# Shaping a nanobody against a Bradyrhizobium DUF7662 protein

We started with a 122-residue nanobody placed against a DUF7662 domain-containing protein from Bradyrhizobium. Every structure and every outcome here was computed, not measured.

The target sequence: MSFRKSIYEPLHQRLLSARGQIVRLTFTEMDEILGRKLPASAHKFTAWWSNESFMKAGHTQAWAWMNAGFRAHASIKNHAVEFRRA

The starting nanobody: QVQLVESGGGLVQAGGSLRLSCAASGLTSPPAIMGWFRQAPGKEREFVAAINIYGLTSYADSVKGRFTISRDNSKNTQYLQMNSLKPEDTAVYYCAAALDLSVHGEEGFDYWGQGTQVTVSS

In silico complex, binder last:
Amino acid sequence: MSFRKSIYEPLHQRLLSARGQIVRLTFTEMDEILGRKLPASAHKFTAWWSNESFMKAGHTQAWAWMNAGFRAHASIKNHAVEFRRA
Amino acid sequence: QVQLVESGGGLVQAGGSLRLSCAASGLTSPPAIMGWFRQAPGKEREFVAAINIYGLTSYADSVKGRFTISRDNSKNTQYLQMNSLKPEDTAVYYCAAALDLSVHGEEGFDYWGQGTQVTVSS
């Protein structure tokens, strides 16, 4: 089996359990959900939050929200992300 | 006895368009992810496009803006609209389906079609 459990699995599970159309999380709350710090690129580049990459090897963060039915809308300025149901 | 059957391949001039279809039979529910991969002679098979059951899409960088994937869950069918075709798009195109949203990469796809040839001439 080539699939390994993603470090973003806790986010995926959190979003699968969500009941509303929008889940708003600060980057600190993201760290708490993940049990580790977001990488530096998540704090610097909106491309890290891209909704175009759920099949790319090594970029499993998009898998976590897109395959729970959400698109990410991050604000690096506000240190927060909004997950909106597709 | 799940079968994926591609159609719509053929020969087309550069700048032209083709629409591929892939029908899945033998399933009791829509696949979680449907996708397209392609393999040119002498090259490794590469990801082209995927669409999950929520309608969210993923594309290879080489086809973004030119190709559009869609699905009709009532027919267990997916479509790949290929516009602005280039000779570099020449390949055998394979339809694939995954039963589980936990899929990462090609190895997570459970079912594969036999492929349809797309040839783009200059």
């Amino acid at each position: 089996m080539s699939f390994r459990k993603s470090i973003y699995e806790p986010l995926h599970q959190r979003l699968l359990s969500a009941r509303g159309q929008i889940v708003r999380l600060t980057f600190t709350e993201m760290d708490e959900i993940l049990g580790r710090k977001l990488p530096a690129s998540a704090h610097k580049f909106t491309a890290w939050w891209s909704n175009e990459s759920f099949m790319k090897a090594g970029h499993t963060q998009a898998w976590a929200w897109m395959n729970a039915g959400f698109r990410a809308h991050a604000s690096i300025k506000n240190h927060a992300v909004e997950f909106r149901r597709a | 006895q799940v079968q994926l059957v591609e159609s719509g391949g053929g020969l087309v001039q550069a700048g032209g368009s083709l629409r591929l279809s892939c029908a899945a039979s033998g399933l009791t529910s829509p696949p979680a992810i449907m996708g397209w991969f392609r393999q040119a002679p002498g090259k490794e098979r590469e990801f082209v496009a995927a669409i999950n059951i929520y309608g969210l899409t993923s594309y290879a960088d080489s086809v973004k803006g030119r190709f559009t994937i869609s699905r009709d869950n009532s027919k267990n069918t997916q479509y790949l609209q290929m516009n602005s075709l280039k000779p570099e798009d020449t390949a055998v195109y394979y339809c694939a389906a995954a039963l589980d949203l936990s899929v990462h990469g090609e190895e997570g796809f459970d079912y594969w079609g036999q492929g349809t040839q797309v040839t783009v001439s200059s």

Residues are numbered sequentially along each chain, without an antibody numbering scheme.

The nanobody sat across a target loop carrying Phe54 and Met55 and a helical stretch running from Thr60 to Ala68. Its Ile33, in CDR1, rested on that loop, along with framework Phe47, CDR2's Ala50 and Ser58, and CDR3's Phe109. Also in CDR2, Asn52 hydrogen-bonded to the target's Met66 backbone and Asn67, while Tyr54 and Leu56 lay around the helix's end. From CDR3, Leu101 and His104 met the target's Trp63. Framework Asp61 and Lys64 formed salt bridges with the target's Lys56 and Glu52, respectively.

In each trial, a script edited the binder, working from the best design so far. Only improvements were carried forward.

## Trial 1

With serine 58 to asparagine, predicted binding strength was lower than for the starting design. This CDR2 serine had hydrogen-bonded to the backbone of the target's Glu52 and nestled against its Phe54 and Met55. The variant found no reliable pose, perhaps because the larger amide could not fit so close to the loop.

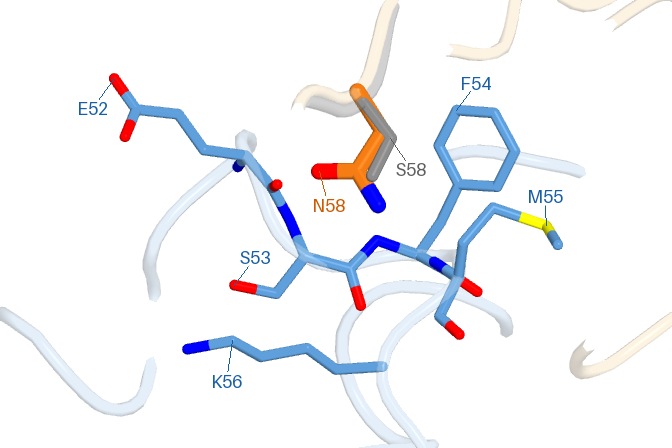
Serine 58 to asparagine, laid onto the earlier pose near target Glu52, Phe54 and Met55, with the old side chain gray, the new one orange and target residues blue. Only one of the repeated predictions is pictured each time, with dashes for its possible hydrogen bonds; only those that persist from model to model count as bonds in the text.

## Trial 2

According to the prediction, threonine 57 to asparagine left the binder about equally good at holding the target. Both side chains only brushed the target's Asn51, Glu52, Phe54 and Met66. Exchanging modest polar groups at this edge of CDR2 apparently mattered little, and threonine stayed.

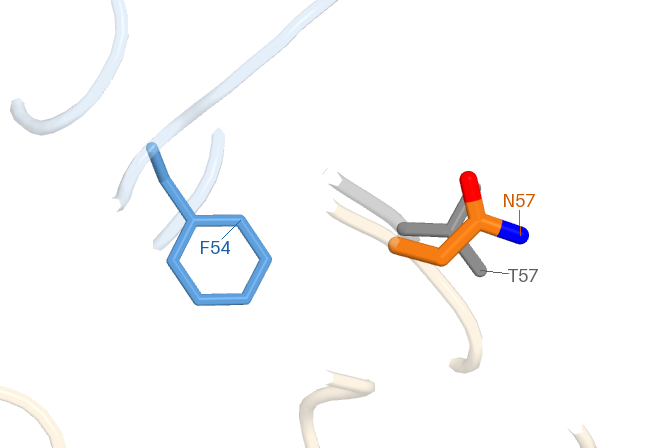
Threonine 57 to asparagine, beside target Phe54.

## Trial 3

The variant combining tyrosine 54 to leucine with phenylalanine 109 to methionine was, as modelled, a weaker binder. The tyrosine had covered the target's Ala68 and Gly69, and the phenylalanine its Met55. No convincing pose emerged. Both edits traded flat rings for more flexible chains, so we could not single out either.

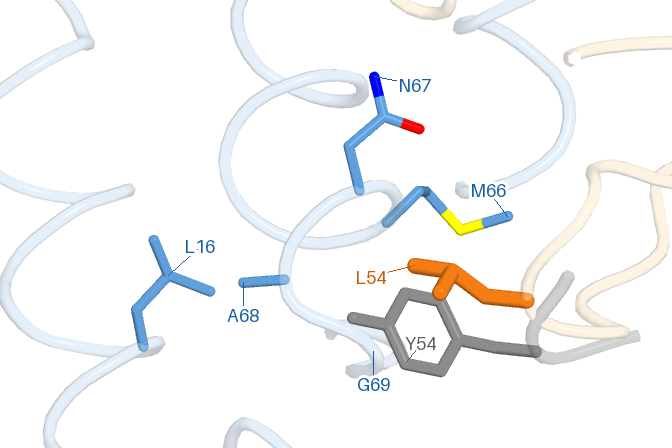
Tyrosine 54 to leucine, near target Asn67, Ala68 and Gly69.

## Trial 4

As a result of tyrosine 54 to phenylalanine and leucine 56 to arginine, predicted affinity fell. The first edit removed a hydroxyl from the ring over the target's Ala68 and Gly69. The second put a positive charge where leucine had touched the target's Met66, Gly69, Arg71 and Ala86. Repulsion from Arg71 was plausible, but the pose was uncertain and neither edit was tested alone.

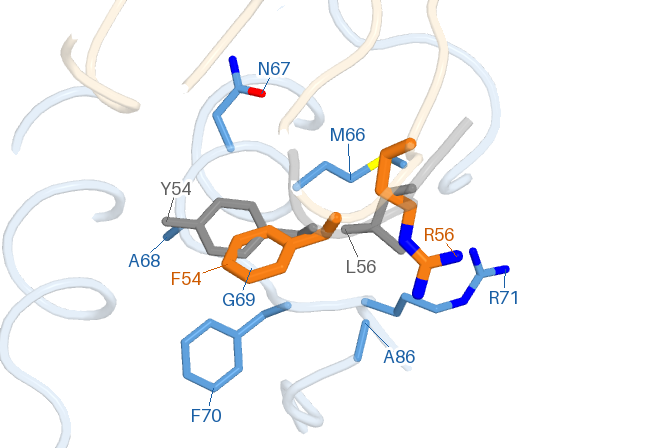
Tyrosine 54 to phenylalanine and leucine 56 to arginine, near target Met66, Gly69, Arg71 and Ala86.

## Trial 5

With serine 102 to arginine, predicted binding strength was far higher than for the best design so far. The CDR3 serine had only grazed the target's Phe3 and Trp63. Arginine lay against both and reached a salt bridge with the target's Glu9, while binder Asn52 gained contact with target Phe54. A long chain with a charged tip seemed to suit this mix of aromatic and acidic neighbours, and we carried it forward.

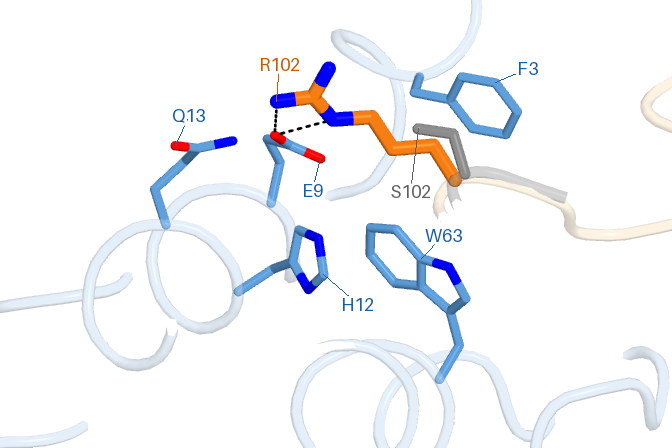
Serine 102 to arginine, with target Phe3, Glu9 and Trp63.

## Trial 6

According to the prediction, valine 103 to leucine made the binder worse at holding the target. Both versions of this CDR3 residue rested on the target's Met55. The extra carbon brought no new partner, and the contacts did not explain the decline.

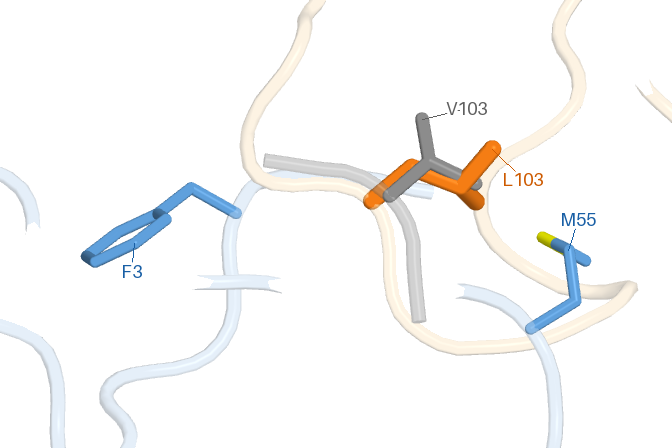
Valine 103 to leucine, near target Phe3 and Met55.

## Trial 7

The variant with leucine 101 to phenylalanine and phenylalanine 109 to tyrosine was, as modelled, a much weaker binder. Position 101 still touched the target's Asn67 but lost its backbone hydrogen bonds to that residue and Trp63. Position 109 let go of the target's Met55.

Elsewhere, binder Ile33 and Ala50 left target Phe54, and Arg102 lost its salt bridge. New contacts, from binder Ile33 to target Trp63 and binder Glu107 to target Met1, apparently did not compensate. Either enlargement could have unsettled CDR3.

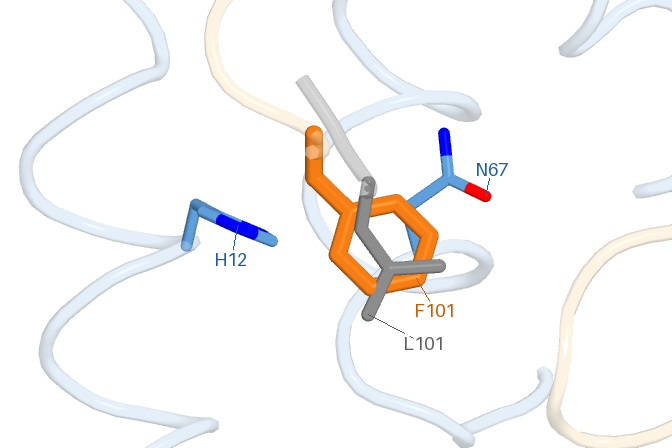
Leucine 101 to phenylalanine, near target His12 and Asn67.

## Trial 8

As a result of arginine 102 to lysine, predicted affinity dropped. Lysine kept the salt bridge to the target's Glu9 and the contact with its Trp63, but no longer lay against its Phe3. Charge alone therefore seemed insufficient, and arginine's broad, flat tip may have fitted these surroundings better.

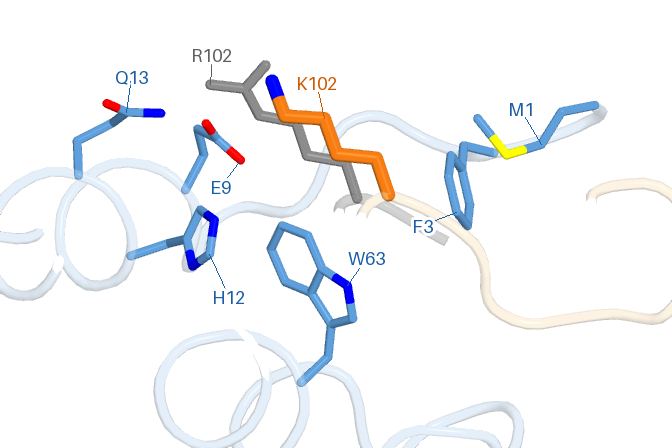
Arginine 102 to lysine, with target Phe3, Glu9 and Trp63.

## Trial 9

With tyrosine 54 to glutamate, predicted binding strength was far below that of the best design so far. The ring had been lying across the target's Asn67, Ala68 and Gly69, and the variant had no dependable pose. That uncharged patch probably suited a broad ring better than a carboxylate, which is costly to take out of water.

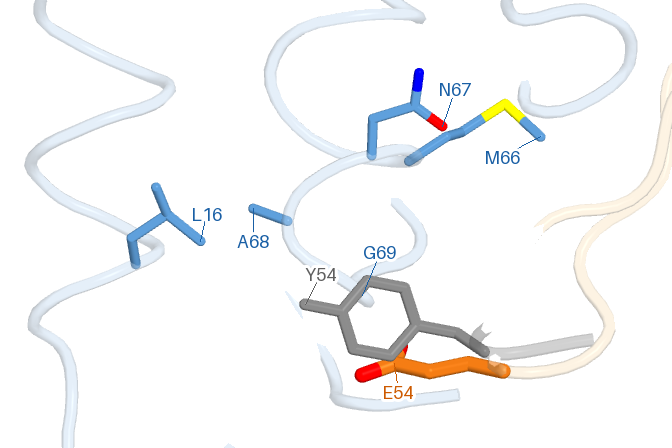
Tyrosine 54 to glutamate, laid onto the earlier pose near target Asn67, Ala68 and Gly69.

## Trial 10

According to the prediction, aspartate 100 to serine together with glycine 105 to serine made the binder better at holding the target. The contacts did not show why. Position 100 had no lasting partner before or after, position 105 still only skimmed the target's Met55, and binder Val103 actually loosened from that methionine. Removing a charge or restraining a flexible glycine might have helped CDR3, but we could not separate the two. Both serines joined Arg102 in the best design so far.

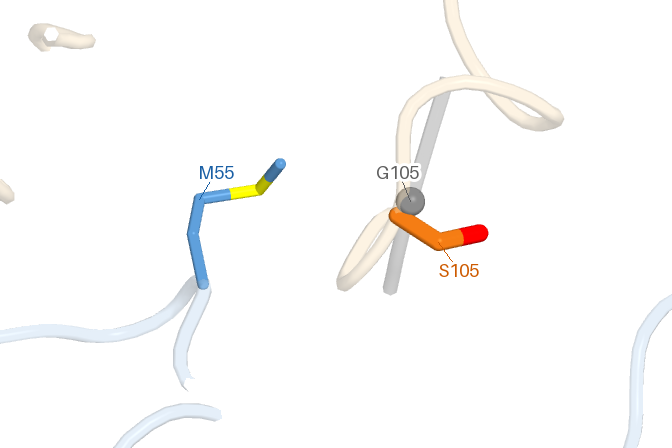
Glycine 105 to serine, beside target Met55.

## Trial 11

The arginine 102 to valine variant, modelled with the target, was a far weaker binder. Arginine had been pairing with the target's Glu9 and leaning on its Trp63. Short, uncharged valine could not form that salt bridge, which may be why no credible pose appeared.

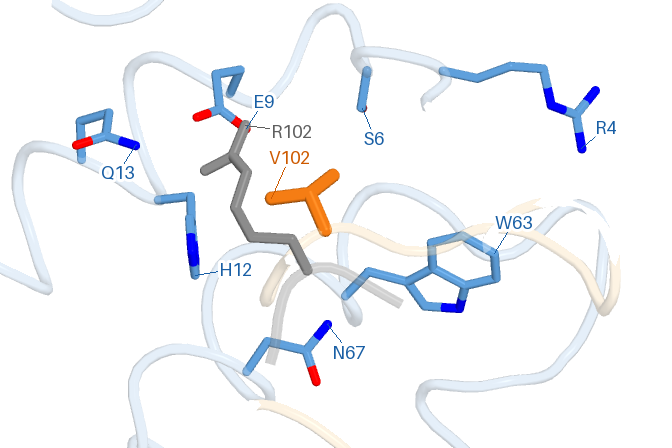
Arginine 102 to valine, near target Glu9 and Trp63.

## Trial 12

As a result of tyrosine 54 to glutamate, now alongside the two new serines, predicted affinity fell sharply. Once again, replacing the ring over the target's Asn67, Ala68 and Gly69 left the placement uncertain. The changes in CDR3 had apparently not made an acid any more acceptable here.

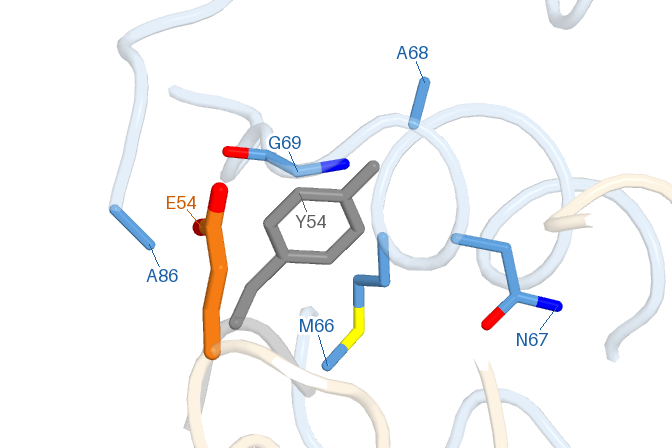
Tyrosine 54 to glutamate, near target Asn67, Ala68 and Gly69.

## Trial 13

With phenylalanine 109 to histidine, predicted binding strength was much lower than for the best design so far. The smaller, more polar ring lost hold of the target's Met55, and the nanobody shifted. Its Ile33 and Phe37 met target Phe3, and Phe37 also met target Met1. Meanwhile, binder Asn52 left target Phe54, Leu56 left target Arg71, and Leu101 lost its backbone hydrogen bond to target Trp63. Phenylalanine's nonpolar ring had probably helped anchor the whole pose.

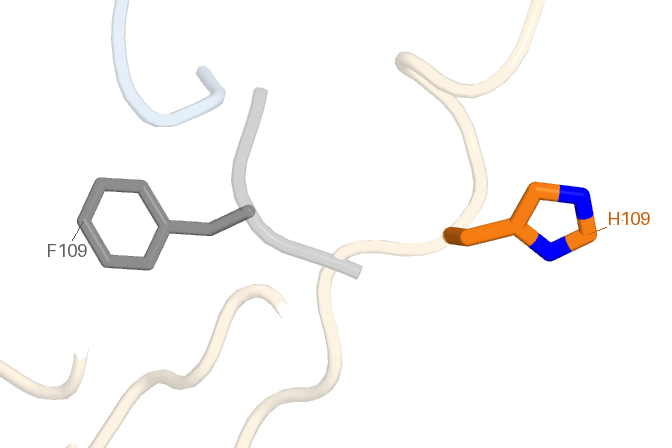
Phenylalanine 109 to histidine, with the old binder laid onto the new pose and no target residue close enough to draw.

## Trial 14

According to the prediction, arginine 102 to serine made the binder far worse at holding the target. Restoring the original residue removed the salt bridge to the target's Glu9 and left only a glancing touch on its Trp63. This mirrored trial 5, again suggesting that the position needed both reach and charge.

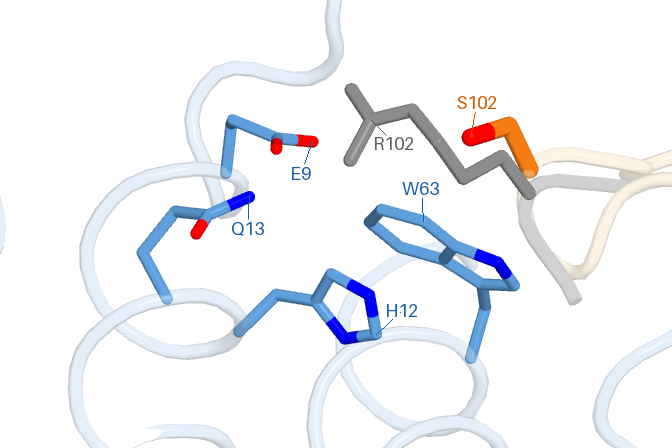
Arginine 102 to serine, near target Glu9 and Trp63.

## Trial 15

The isoleucine 33 to tryptophan variant was, as modelled, a much weaker binder. This CDR1 isoleucine had sat against the target's Phe54, and no trustworthy pose survived its replacement. Tryptophan is also hydrophobic, but its double ring was probably too bulky for the space.

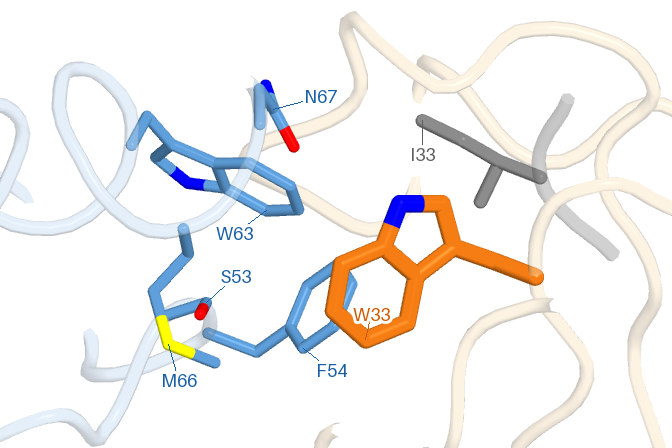
Isoleucine 33 to tryptophan, near target Phe54, Trp63 and Met66.

## Trial 16

As a result of alanine 50 to leucine and glutamate 106 to proline, a great deal of predicted affinity was lost. The alanine had fitted against the target's Phe54, while the glutamate had only brushed its Met55. Leucine could have crowded the interface, or proline could have bent CDR3. With two edits and no settled pose, we could not tell which.

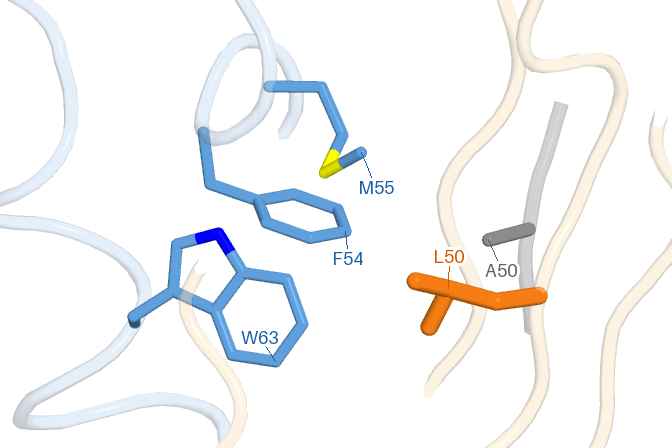
Alanine 50 to leucine, near target Phe54, Met55 and Trp63.

## Trial 17

With leucine 101 to isoleucine, predicted binding strength was lower than for the best design so far. The backbone hydrogen bonds to the target's Trp63 and Asn67 remained, as did the packing against Asn67, so the contacts offered no explanation. Branching nearer the backbone may have made the fit less comfortable.

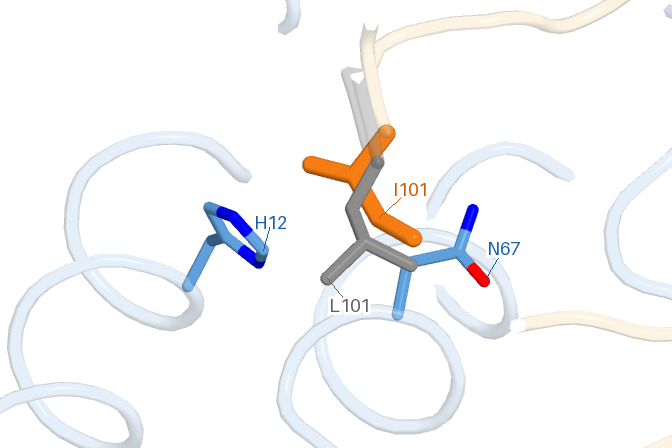
Leucine 101 to isoleucine, near target His12 and Asn67.

## Trial 18

According to the prediction, threonine 57 to phenylalanine made the binder worse at holding the target. The ring only skirted the target's Glu52, Phe54 and Met66, and threonine's light touches on target Asn51 and Ser53 disappeared. Since asparagine had been tolerated, this edge seemed to prefer a modest polar residue to a large, poorly buried hydrophobic one.

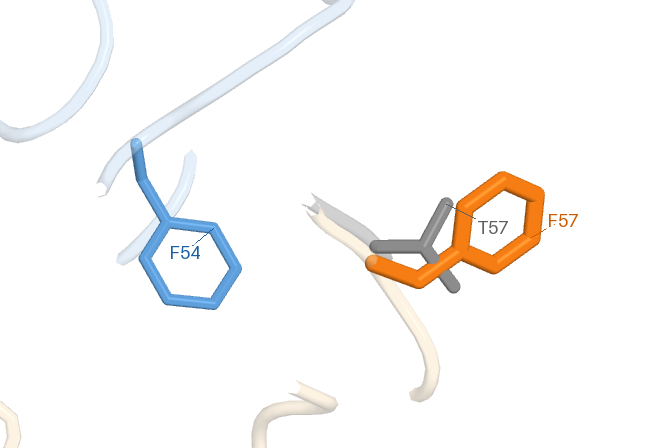
Threonine 57 to phenylalanine, beside target Phe54.

## Trial 19

The variant with valine 103 to methionine and histidine 104 to glutamine was, as modelled, a far weaker binder. Valine had lightly touched the target's Phe54, Met55, Trp63 and Asn67, whereas methionine settled against its Ser6, Trp63 and Ala64. Histidine had fitted against the target's Phe3, Thr60 and Trp63, but glutamine only grazed its Ser2 and Trp63.

Binder Leu101 also lost its backbone hydrogen bond to target Asn67, and Arg102 its salt bridge. CDR3 appeared to have rearranged, and either edit could have been responsible.

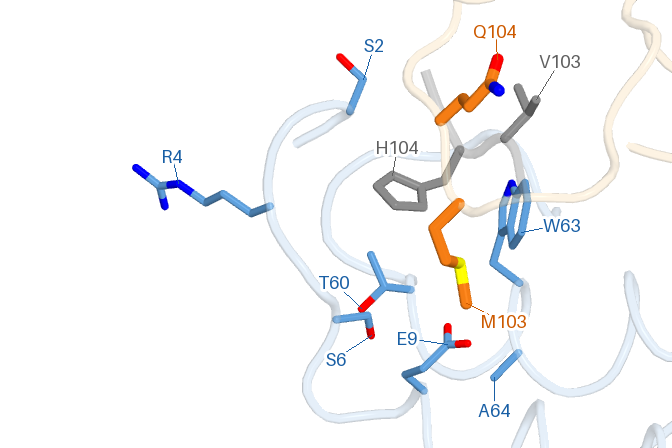
Valine 103 to methionine and histidine 104 to glutamine, near target Ser6, Thr60, Trp63 and Ala64.

## What this target wants from a binder

The best design overall came from trial 10 and carried serine 102 to arginine, aspartate 100 to serine and glycine 105 to serine. Its predicted binding was far better than the starting design's, although confidence in the modelled interface was only moderate.

The final nanobody: QVQLVESGGGLVQAGGSLRLSCAASGLTSPPAIMGWFRQAPGKEREFVAAINIYGLTSYADSVKGRFTISRDNSKNTQYLQMNSLKPEDTAVYYCAAALSLRVHSEEGFDYWGQGTQVTVSS

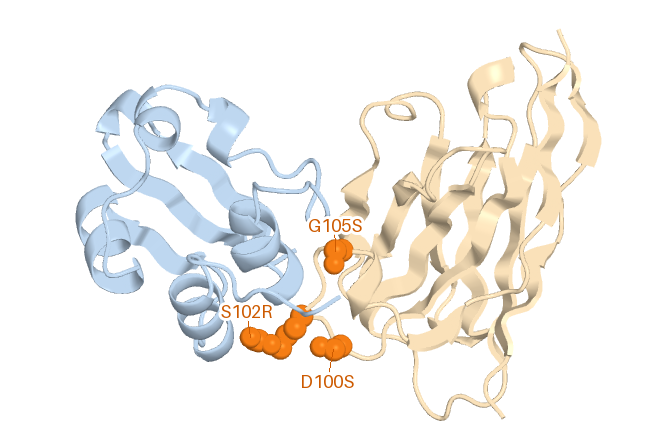
The whole final complex, with the target pale blue, the binder pale orange and the side chains that differ from the start as orange spheres.

Along the target's helical face, the predictions favored arginine at binder position 102, pairing with target Glu9 while resting on Trp63. Lysine fell short, and serine and valine much more so. Beside it, binder Leu101 supplied backbone hydrogen bonds and was preferred to isoleucine, while His104 met the target's Phe3, Thr60 and Trp63. Serines at binder positions 100 and 105 were favored as a pair, for reasons that stayed unclear.

Around the target's Phe54 and Met55, the predictions favored compact binder residues, Ile33 and Ser58, and a nonpolar ring at position 109. Binder Phe47 and Ala50 completed that patch, though neither was tested alone. Near the helix's end, the favored design kept Asn52 for hydrogen bonding, Leu56 for packing and Tyr54 as a flat cover over the target's Asn67 to Gly69.

The predictions argued against extra bulk at binder positions 33, 57, 58 and 103, an acid at 54 and a polar ring at 109. The clearest gain came from lengthening a side chain that hardly reached the target, giving it both a surface to lie on and an opposite charge to meet.